The target is a DUF4351 domain-containing protein from unclassified Candidatus Kentron, possibly just one domain of it: MFRVIDWLLHLPPELVPQFQRELSIIEEKKMPYITSIERLGLEKGIEQGMEQGLQQGMQQGIQQGRQQGMRQGMQQGMQQGEATVLNRQLQRKFGDRFTAVHRQRVKEADSEILLDWSEQVLYAQSIDEVFYSSKFPRSGH

The starting design is a 71-residue minibinder: SEMIDRLGRQLEVLYRMLERMARADGVDLDAAPDGQAPYVAVFAWAANKRKGRAIVRNMRRLLRMLRRLRQ

In silico complex, binder last:
């Protein structure tokens, strides 16, 4: 009776093989139908359990989202500060050779890249040497 | 009736799948005190699992059909 499953149940495909295996075992034994008391108990358990679980999961999700947002905000603030320092270093050392294209690259870089470039500024003889970092390649693969 | 028995067996299979998944994920269903139904713990676990929520939706469909088939 696979047709009953097809029109009534909408199981995710990954669960269908397990459901079919276990159903075949139970169908061979011809178990009696459930009682009204068992049905009512199951319905009540679903309502109470799903409500409790949803509340617990929501509280956990709010705490995780707040923690993640604080981490992301701190990382963004650090990146902006590092980018500000690097922009000043590049402008002072390279003057007119520090262009809007370079400013955009600094704006888009994460903290690890910005720190590497800040170190390269100390030794670079041209602005291209700063951005040609060996540790964090920009593109080209 | 034969239909009621078949829907009841499908409902039991879905519940047993949830119970096994909850046990595999570390939920202790054997520690329930006298008179405490394990159903609430199984469904509280299922509420936060994608596969668990899908199974519960199908259990609700079966329960609605079983109510309509009563004499």
């Amino acid at each position: 009776m696979f047709r009953v499953i097809d029109w009534l149940l909408h199981l995710p495909p990954e669960l269908v093989p397990q459901f079919q295996r276990e159903l075949s075992i139970i169908e061979e034994k011809k178990m009696p139908y459930i009682t009204s008391i068992e049905r009512l108990g199951l319905e009540k358990g679903i309502e109470q359990g799903m409500e409790q679980g949803l509340q617990q999961g929501m509280q956990q999700g709010i705490q995780q989202g707040r923690q993640q947002g604080m981490r992301q905000g701190m990382q963004q603030g650090m990146q902006q500060g590092e980018a500000t320092v690097l922009n000043r270093q590049l402008q002072r050392k390279f003057g007119d050779r520090f262009t809007a294209v370079h400013r955009q690259r600094v704006k888009e870089a994460d903290s690890e890249i910005l720190l590497d470039w800040s170190e390269q500024v100390l030794y670079a003889q041209s602005i291209d040497e700063v951005f040609y970092s060996s540790k964090f390649p920009r593109s080209g693969h | 009736s034969e239909m009621i028995d078949r829907l009841g067996r499908q409902l039991e299979v879905l519940y047993r799948m949830l119970e096994r998944m909850a046990r595999a994920d570390g939920v202790d269903l054997d520690a329930a005190p006298d008179g405490q139904a394990p159903y609430v713990a199984v469904f509280a676990w299922a509420a936060n699992k994608r596969k668990g929520r899908a199974i519960v939706r199908n259990m609700r469909r079966l329960l609605r059909m079983l109510r309509r088939l009563r004499q």

The site is mostly helical. The binder's first helix lies against target Phe19, Leu23 and Ile26, with Glu22 and Glu27 alongside. Its second follows the target's glycine-rich stretch from Gly41 to Gly53, and its third meets the target loop around His10 as well as target Arg39 and Glu43. All structures and outcomes here are computed, not measured. Each variant is built on the best design so far, called the reference.

The first variant combines Glu12 to Gln, Val40 to Ala and Phe43 to Glu, and is predicted to perform on par with the starting design. Binder Glu43 loses the ring's packing against target Leu42, Gly45 and Ile46 but hydrogen-bonds to the Met50 backbone. Binder Ala40 lets go of target Gln48, while Gln12 moves from target Ile26 to Leu42. New packing around target Ile46 may offset the losses.

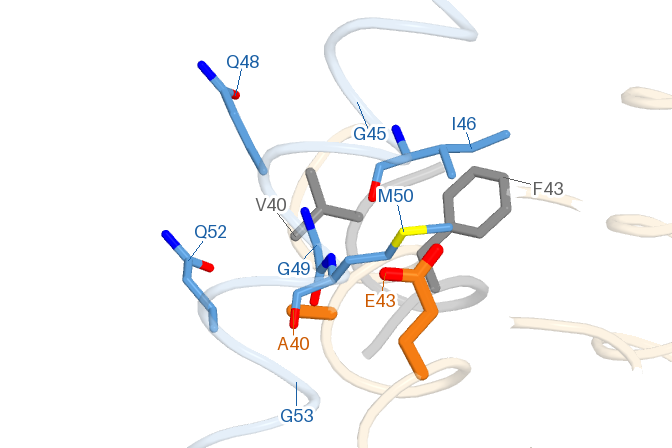
Phe43 to Glu and Val40 to Ala near target Gln48, Gly49 and Met50, with old side chains gray, new ones orange and target residues blue. Dashes in these pictures mark polar contacts in a single prediction; the text follows the consensus of the predictions, so the two can differ.

The binder bearing Arg9 to Ser and Leu11 to Pro is expected to engage the target about as tightly as the reference. These first-helix edits remove a salt bridge to target Glu27 and packing against target Ile34 and Leu42, and the binder shifts. Proline also tends to strain a helix, so the contacts leave this tolerance unexplained.

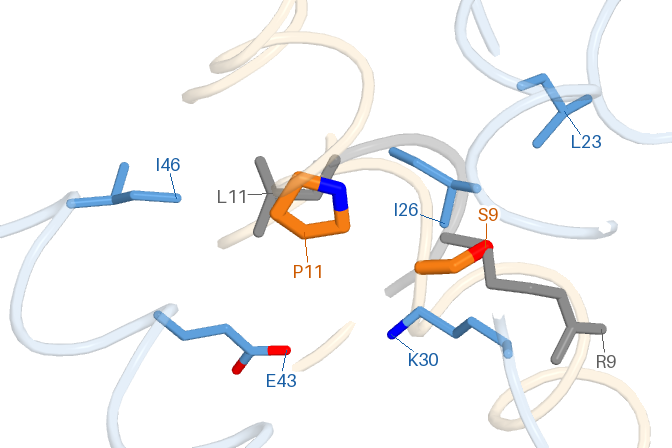
Arg9 to Ser and Leu11 to Pro near target Leu23, Glu43 and Ile46, with the old binder overlaid on the new pose.

Next come Gly8 to Val, Phe43 to Leu and Ile55 to Tyr. Predicted call: reduced binding. Binder Val8 reaches target Arg39, Tyr55 keeps the contact with target Leu15, and Leu43 slides from target Leu42 and Ile46 toward Gly53 and Leu54. The changed pose may fit less well, though no single edit can be blamed.

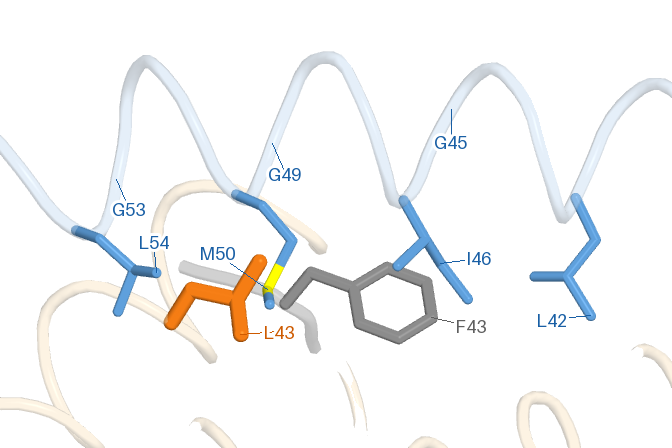
Phe43 to Leu beside target Leu42, Ile46, Gly53 and Leu54.

Leu11 to Phe is modelled as neutral for binding. The larger side chain leaves target Ile34 and Leu42 for Ile46, plausibly an even trade of hydrophobic surfaces. The starting design remains the reference.

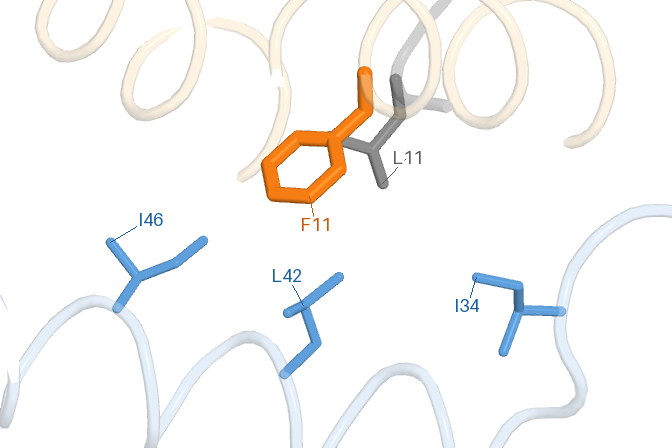
Leu11 to Phe among target Ile34, Leu42 and Ile46.

Against the target, the Tyr39 to Arg variant is predicted to perform better than the reference. The tyrosine, in the binder's second helix, touches target Gly41 and Leu42, while arginine keeps only Gly41. Nearby, binder Gln36 now rests on that glycine and hydrogen-bonds to its backbone. Glycine leaves the backbone accessible, so this closer approach may explain the gain. The edit is carried forward.

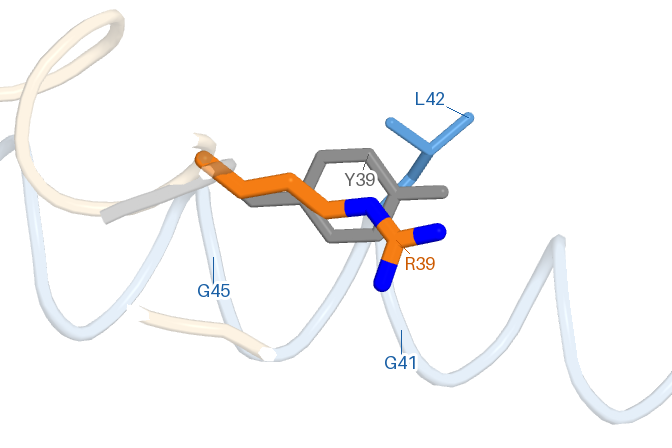
Tyr39 to Arg beside target Gly41, Leu42 and Gly45.

With Val13 to Ala and Met21 to Gln, the binder is expected to engage more tightly than the reference. The smaller Ala13 still sits against target Phe19, Glu22 and Leu23 but releases Ile26. Binder Gln21 hydrogen-bonds to target Gln18, where methionine had no lasting partner. The pose also adjusts, pairing binder Asp5 with target Arg39. Either edit could be responsible, and both are kept.

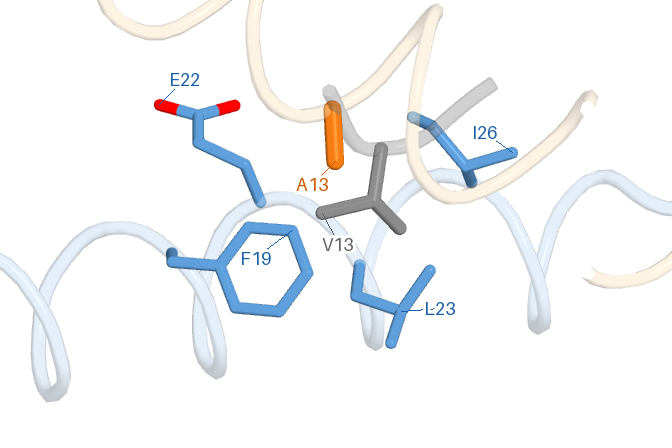
Val13 to Ala against target Phe19, Glu22, Leu23 and Ile26.

For Glu12 to Tyr, Arg39 to Ser and Arg61 to Thr, the prediction is reduced binding. Binder Tyr12 adds a contact with target Met31, but the short Ser39 and Thr61 only graze target Gly45 and Leu8, which the arginines lay against. Binder Gln36 also loses its backbone hydrogen bond, made to target Gly45 in the reference. Lost reach may outweigh the added ring.

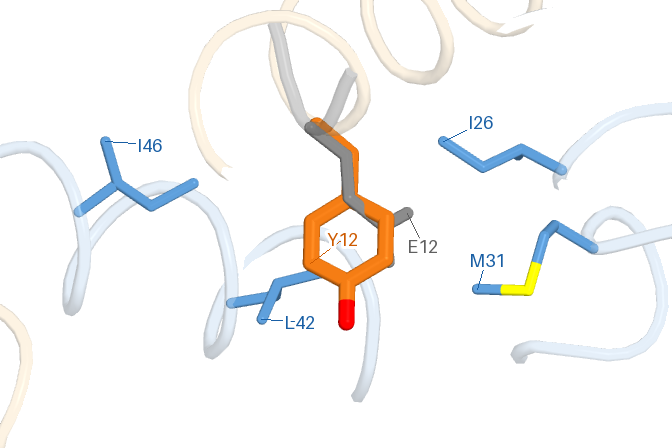
Glu12 to Tyr near target Ile26, Met31 and Leu42.

Arg9 to Leu with Leu66 to Ile is computed to be unfavorable for binding. Binder Leu9 finds target Tyr33 but cannot keep the salt bridge to Glu27, and position 66 moves from target Glu43 to Arg39 as the pose changes. The bridge alone is an unlikely explanation, since the earlier serine variant lost it without evident cost.

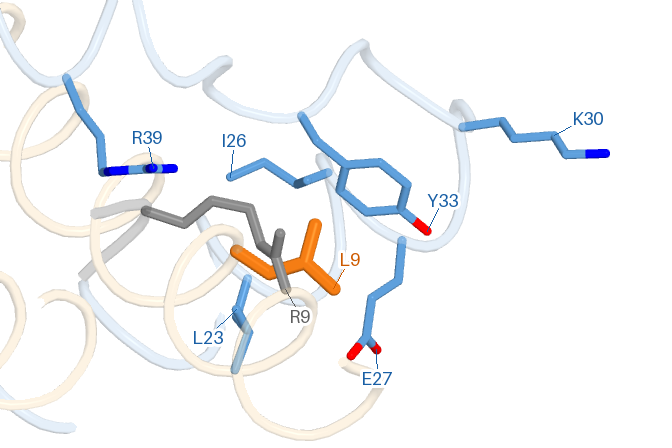
Arg9 to Leu near target Ile26, Glu27 and Tyr33.

The Gly35 to Arg variant is predicted to perform on par with the reference. Neither residue makes a lasting target contact from this binder loop, which probably explains the indifference. The edit is not kept.

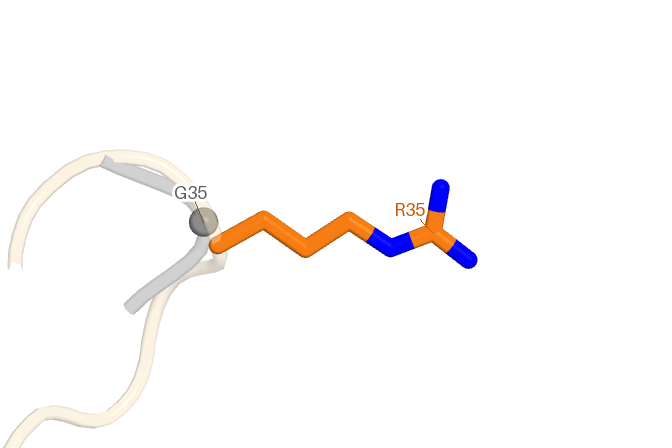
Gly35 to Arg, with no target residue close enough to draw.

The binder bearing Glu12 to Gln, Lys51 to Tyr and Leu66 to Met is expected to engage more tightly than the reference. Binder Gln12 leaves target Ile26 and Leu42 to rest on Ile34 and hydrogen-bond to the Pro32 backbone; unlike glutamate, its amide can donate to a carbonyl. Binder Tyr51 keeps target Leu15 and adds a hydrogen bond to Gln18, while Met66 swaps target Glu43 for Arg39.

In the shifted pose, binder Arg9 also bonds to the backbone of target Met31 and Pro32. A better hold on this loop may contribute, but Gln12 also appeared in a neutral variant, so the credit stays with the group. All three edits join the reference.

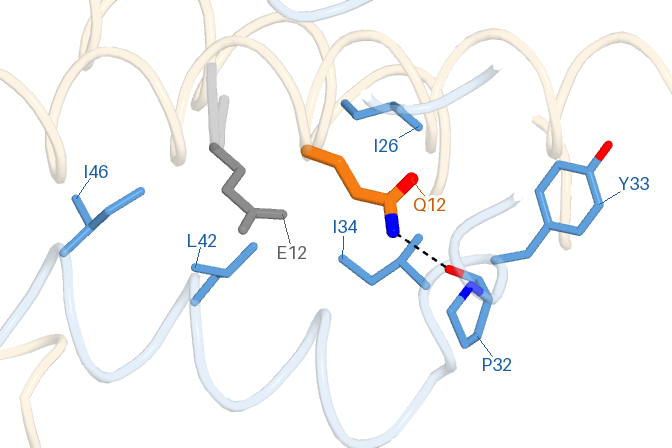
Glu12 to Gln beside target Pro32, Tyr33 and Ile34.

Next are Arg39 to Val and Ala47 to Leu. Predicted call: greatly reduced binding. Binder position 39 moves from target Gly41 and Leu42 to Gly49, and position 47 from target Met50 and Gly53 to Leu54, Gly57 and Met58. The second helix seems to slip along the target, perhaps because leucine cannot fit where alanine did, though the valine may contribute too.

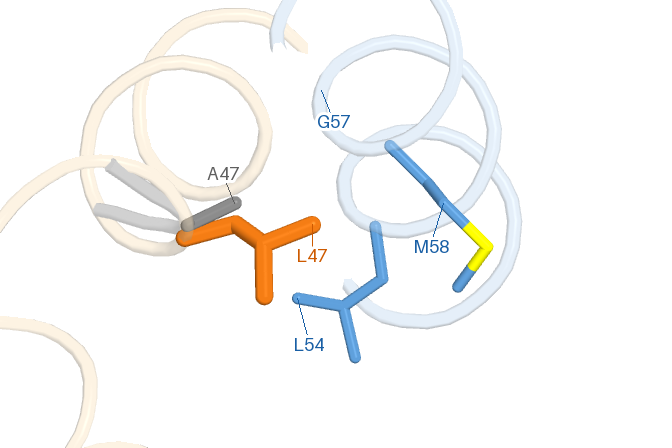
Ala47 to Leu near target Leu54, Gly57 and Met58, with the old binder overlaid on the new pose.

Phe43 to Gln is modelled as strongly unfavorable for binding. The ring covers target Leu42, Gly45, Ile46 and Gly49, where the glycines leave room for a broad, flat group. Glutamine instead lies along target Gly49 and Gln52 and bonds to Gln56, and the displaced binder loses Arg9's hydrogen bonds to the target loop. The ring appears to secure this particular pose; glutamate was tolerated here in an earlier background, alongside other edits.

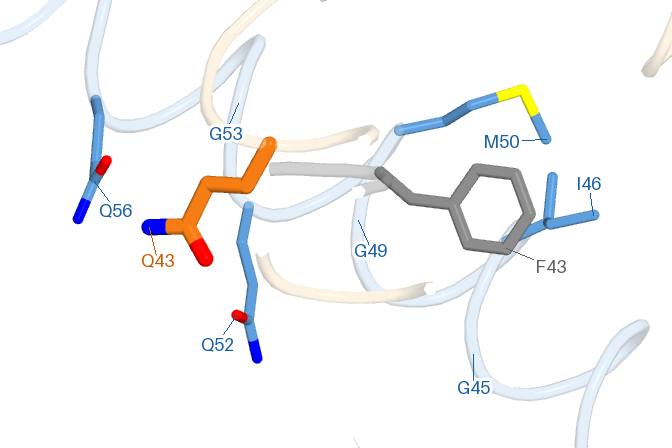
Phe43 to Gln along target Gly45, Gly49, Gln52 and Gln56.

Against the target, the variant with Met17 to Asn and Met66 to Asp is predicted to perform far worse than the reference. Beforehand, binder Met17 lies against target Gln18 and Phe19, and Met66 against target Arg39. Short polar side chains may be unable to replace that packing, but the variant cannot be placed reliably, so its contacts are unknown.

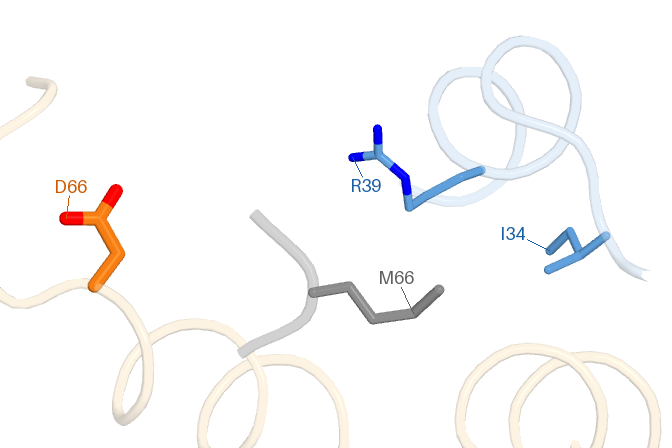
Met66 to Asp near target Ile34 and Arg39, with the variant overlaid on the earlier design's pose.

With Val40 to Tyr and Asn58 to Arg, the binder is expected to engage much less tightly than the reference. Binder Tyr40 sits on target Gln52 and Gly53, whereas valine met Gln48. Binder Arg58 still bonds to the target loop's backbone but loses asparagine's packing against His10 and Leu11. Added bulk at either position may drive the accompanying shift, which breaks binder Arg9's bonds to target Met31 and Pro32.

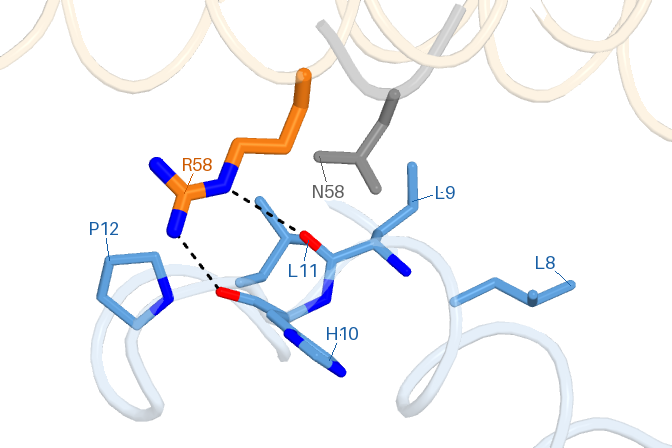
Asn58 to Arg beside target Leu9, His10 and Leu11.

For Arg60 to Tyr, the predicted call is weaker binding. Tyrosine retains the contact with target Ile46 and adds a hydrogen bond to Glu47. Elsewhere, though, binder Ala44 loses its backbone bond to target Gly49, and binder Asn58 loses packing against target His10 and Leu11. Those losses may cost more than the new bond returns.

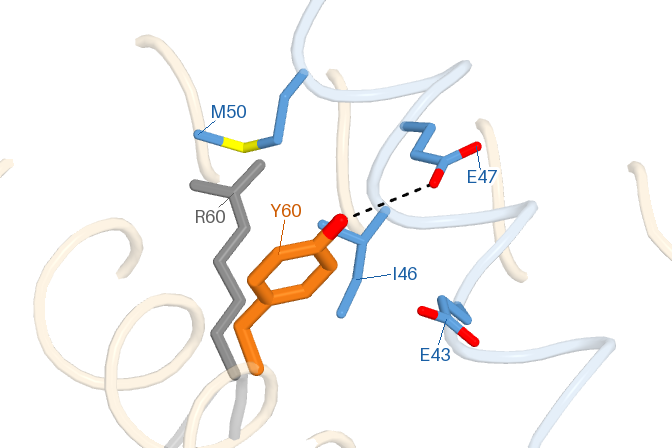
Arg60 to Tyr near target Ile46 and Glu47.

Together, Ala13 to Thr, Leu14 to Pro and Ala47 to Ser are computed to be highly unfavorable. In the reference, binder Ala13 and Leu14 both meet target Phe19, and Ala47 meets target Met50 and Gly53. No dependable structure emerges for the variant complex. Proline could disrupt the first helix, but its effect cannot be separated from the others.

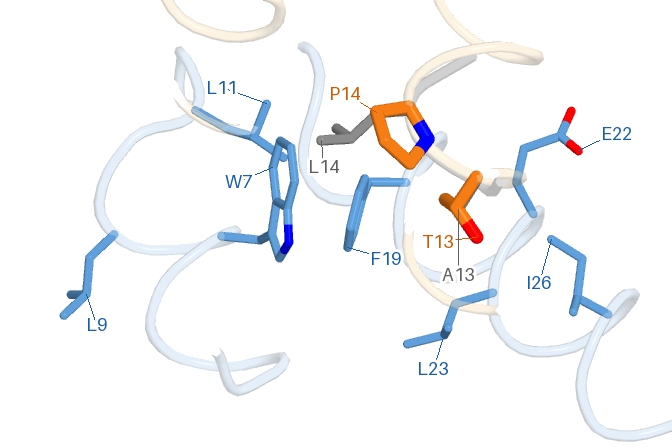
Ala13 to Thr and Leu14 to Pro near target Leu11, Phe19 and Leu23.

The Gln10 to Asn variant is predicted to perform about as well as the reference. The shorter amide still reaches target Phe19, suggesting that either length serves here. The reference stays unchanged.

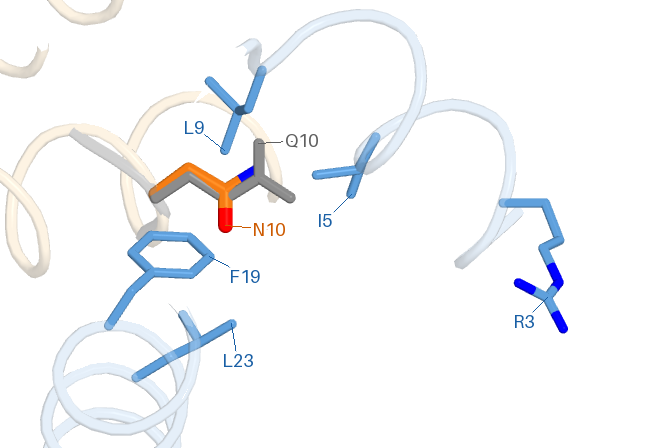
Gln10 to Asn near target Phe19 and Leu23.

The best design overall carries Glu12 to Gln, Val13 to Ala, Met21 to Gln, Tyr39 to Arg, Lys51 to Tyr and Leu66 to Met. It is predicted to bind far better than the start, with a confidently modelled interface.

Its sequence is: SEMIDRLGRQLQALYRMLERQARADGVDLDAAPDGQAPRVAVFAWAANKRYGRAIVRNMRRLLRMMRRLRQ

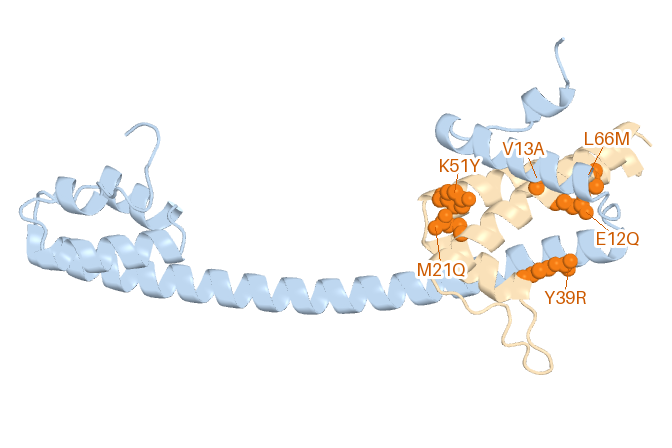
The final complex, with the target pale blue, the binder pale orange and side chains that differ from the start as orange spheres.

For this target, the predictions favor a second helix that lies close along the glycine-rich stretch. Single edits support arginine over tyrosine at binder position 39 and, in the final pose, phenylalanine over glutamine at 43. Compact Val40, Ala44 and Ala47 complete that face of the binder.

On the first helix, they favor a small residue at 13 and hydrophobic ones at 14 and 17 around target Phe19, with hydrogen-bond donors at 9 and 12 facing the backbone near target Pro32. On the third, they favor Tyr51 by target Leu15 and Gln18, Asn58 at the target's His10 loop, and Met66 against target Arg39. These preferences, like glutamine at binder position 21, come from grouped edits and are less certain individually.

The predictions argue against combinations that add bulk at binder positions 40, 47 or 58, put short polar residues at 17 and 66, or place proline at 14. They also caution against judging an edit by one new hydrogen bond: Gln43 and Tyr60 each make one, yet both lose contacts elsewhere and are expected to weaken binding.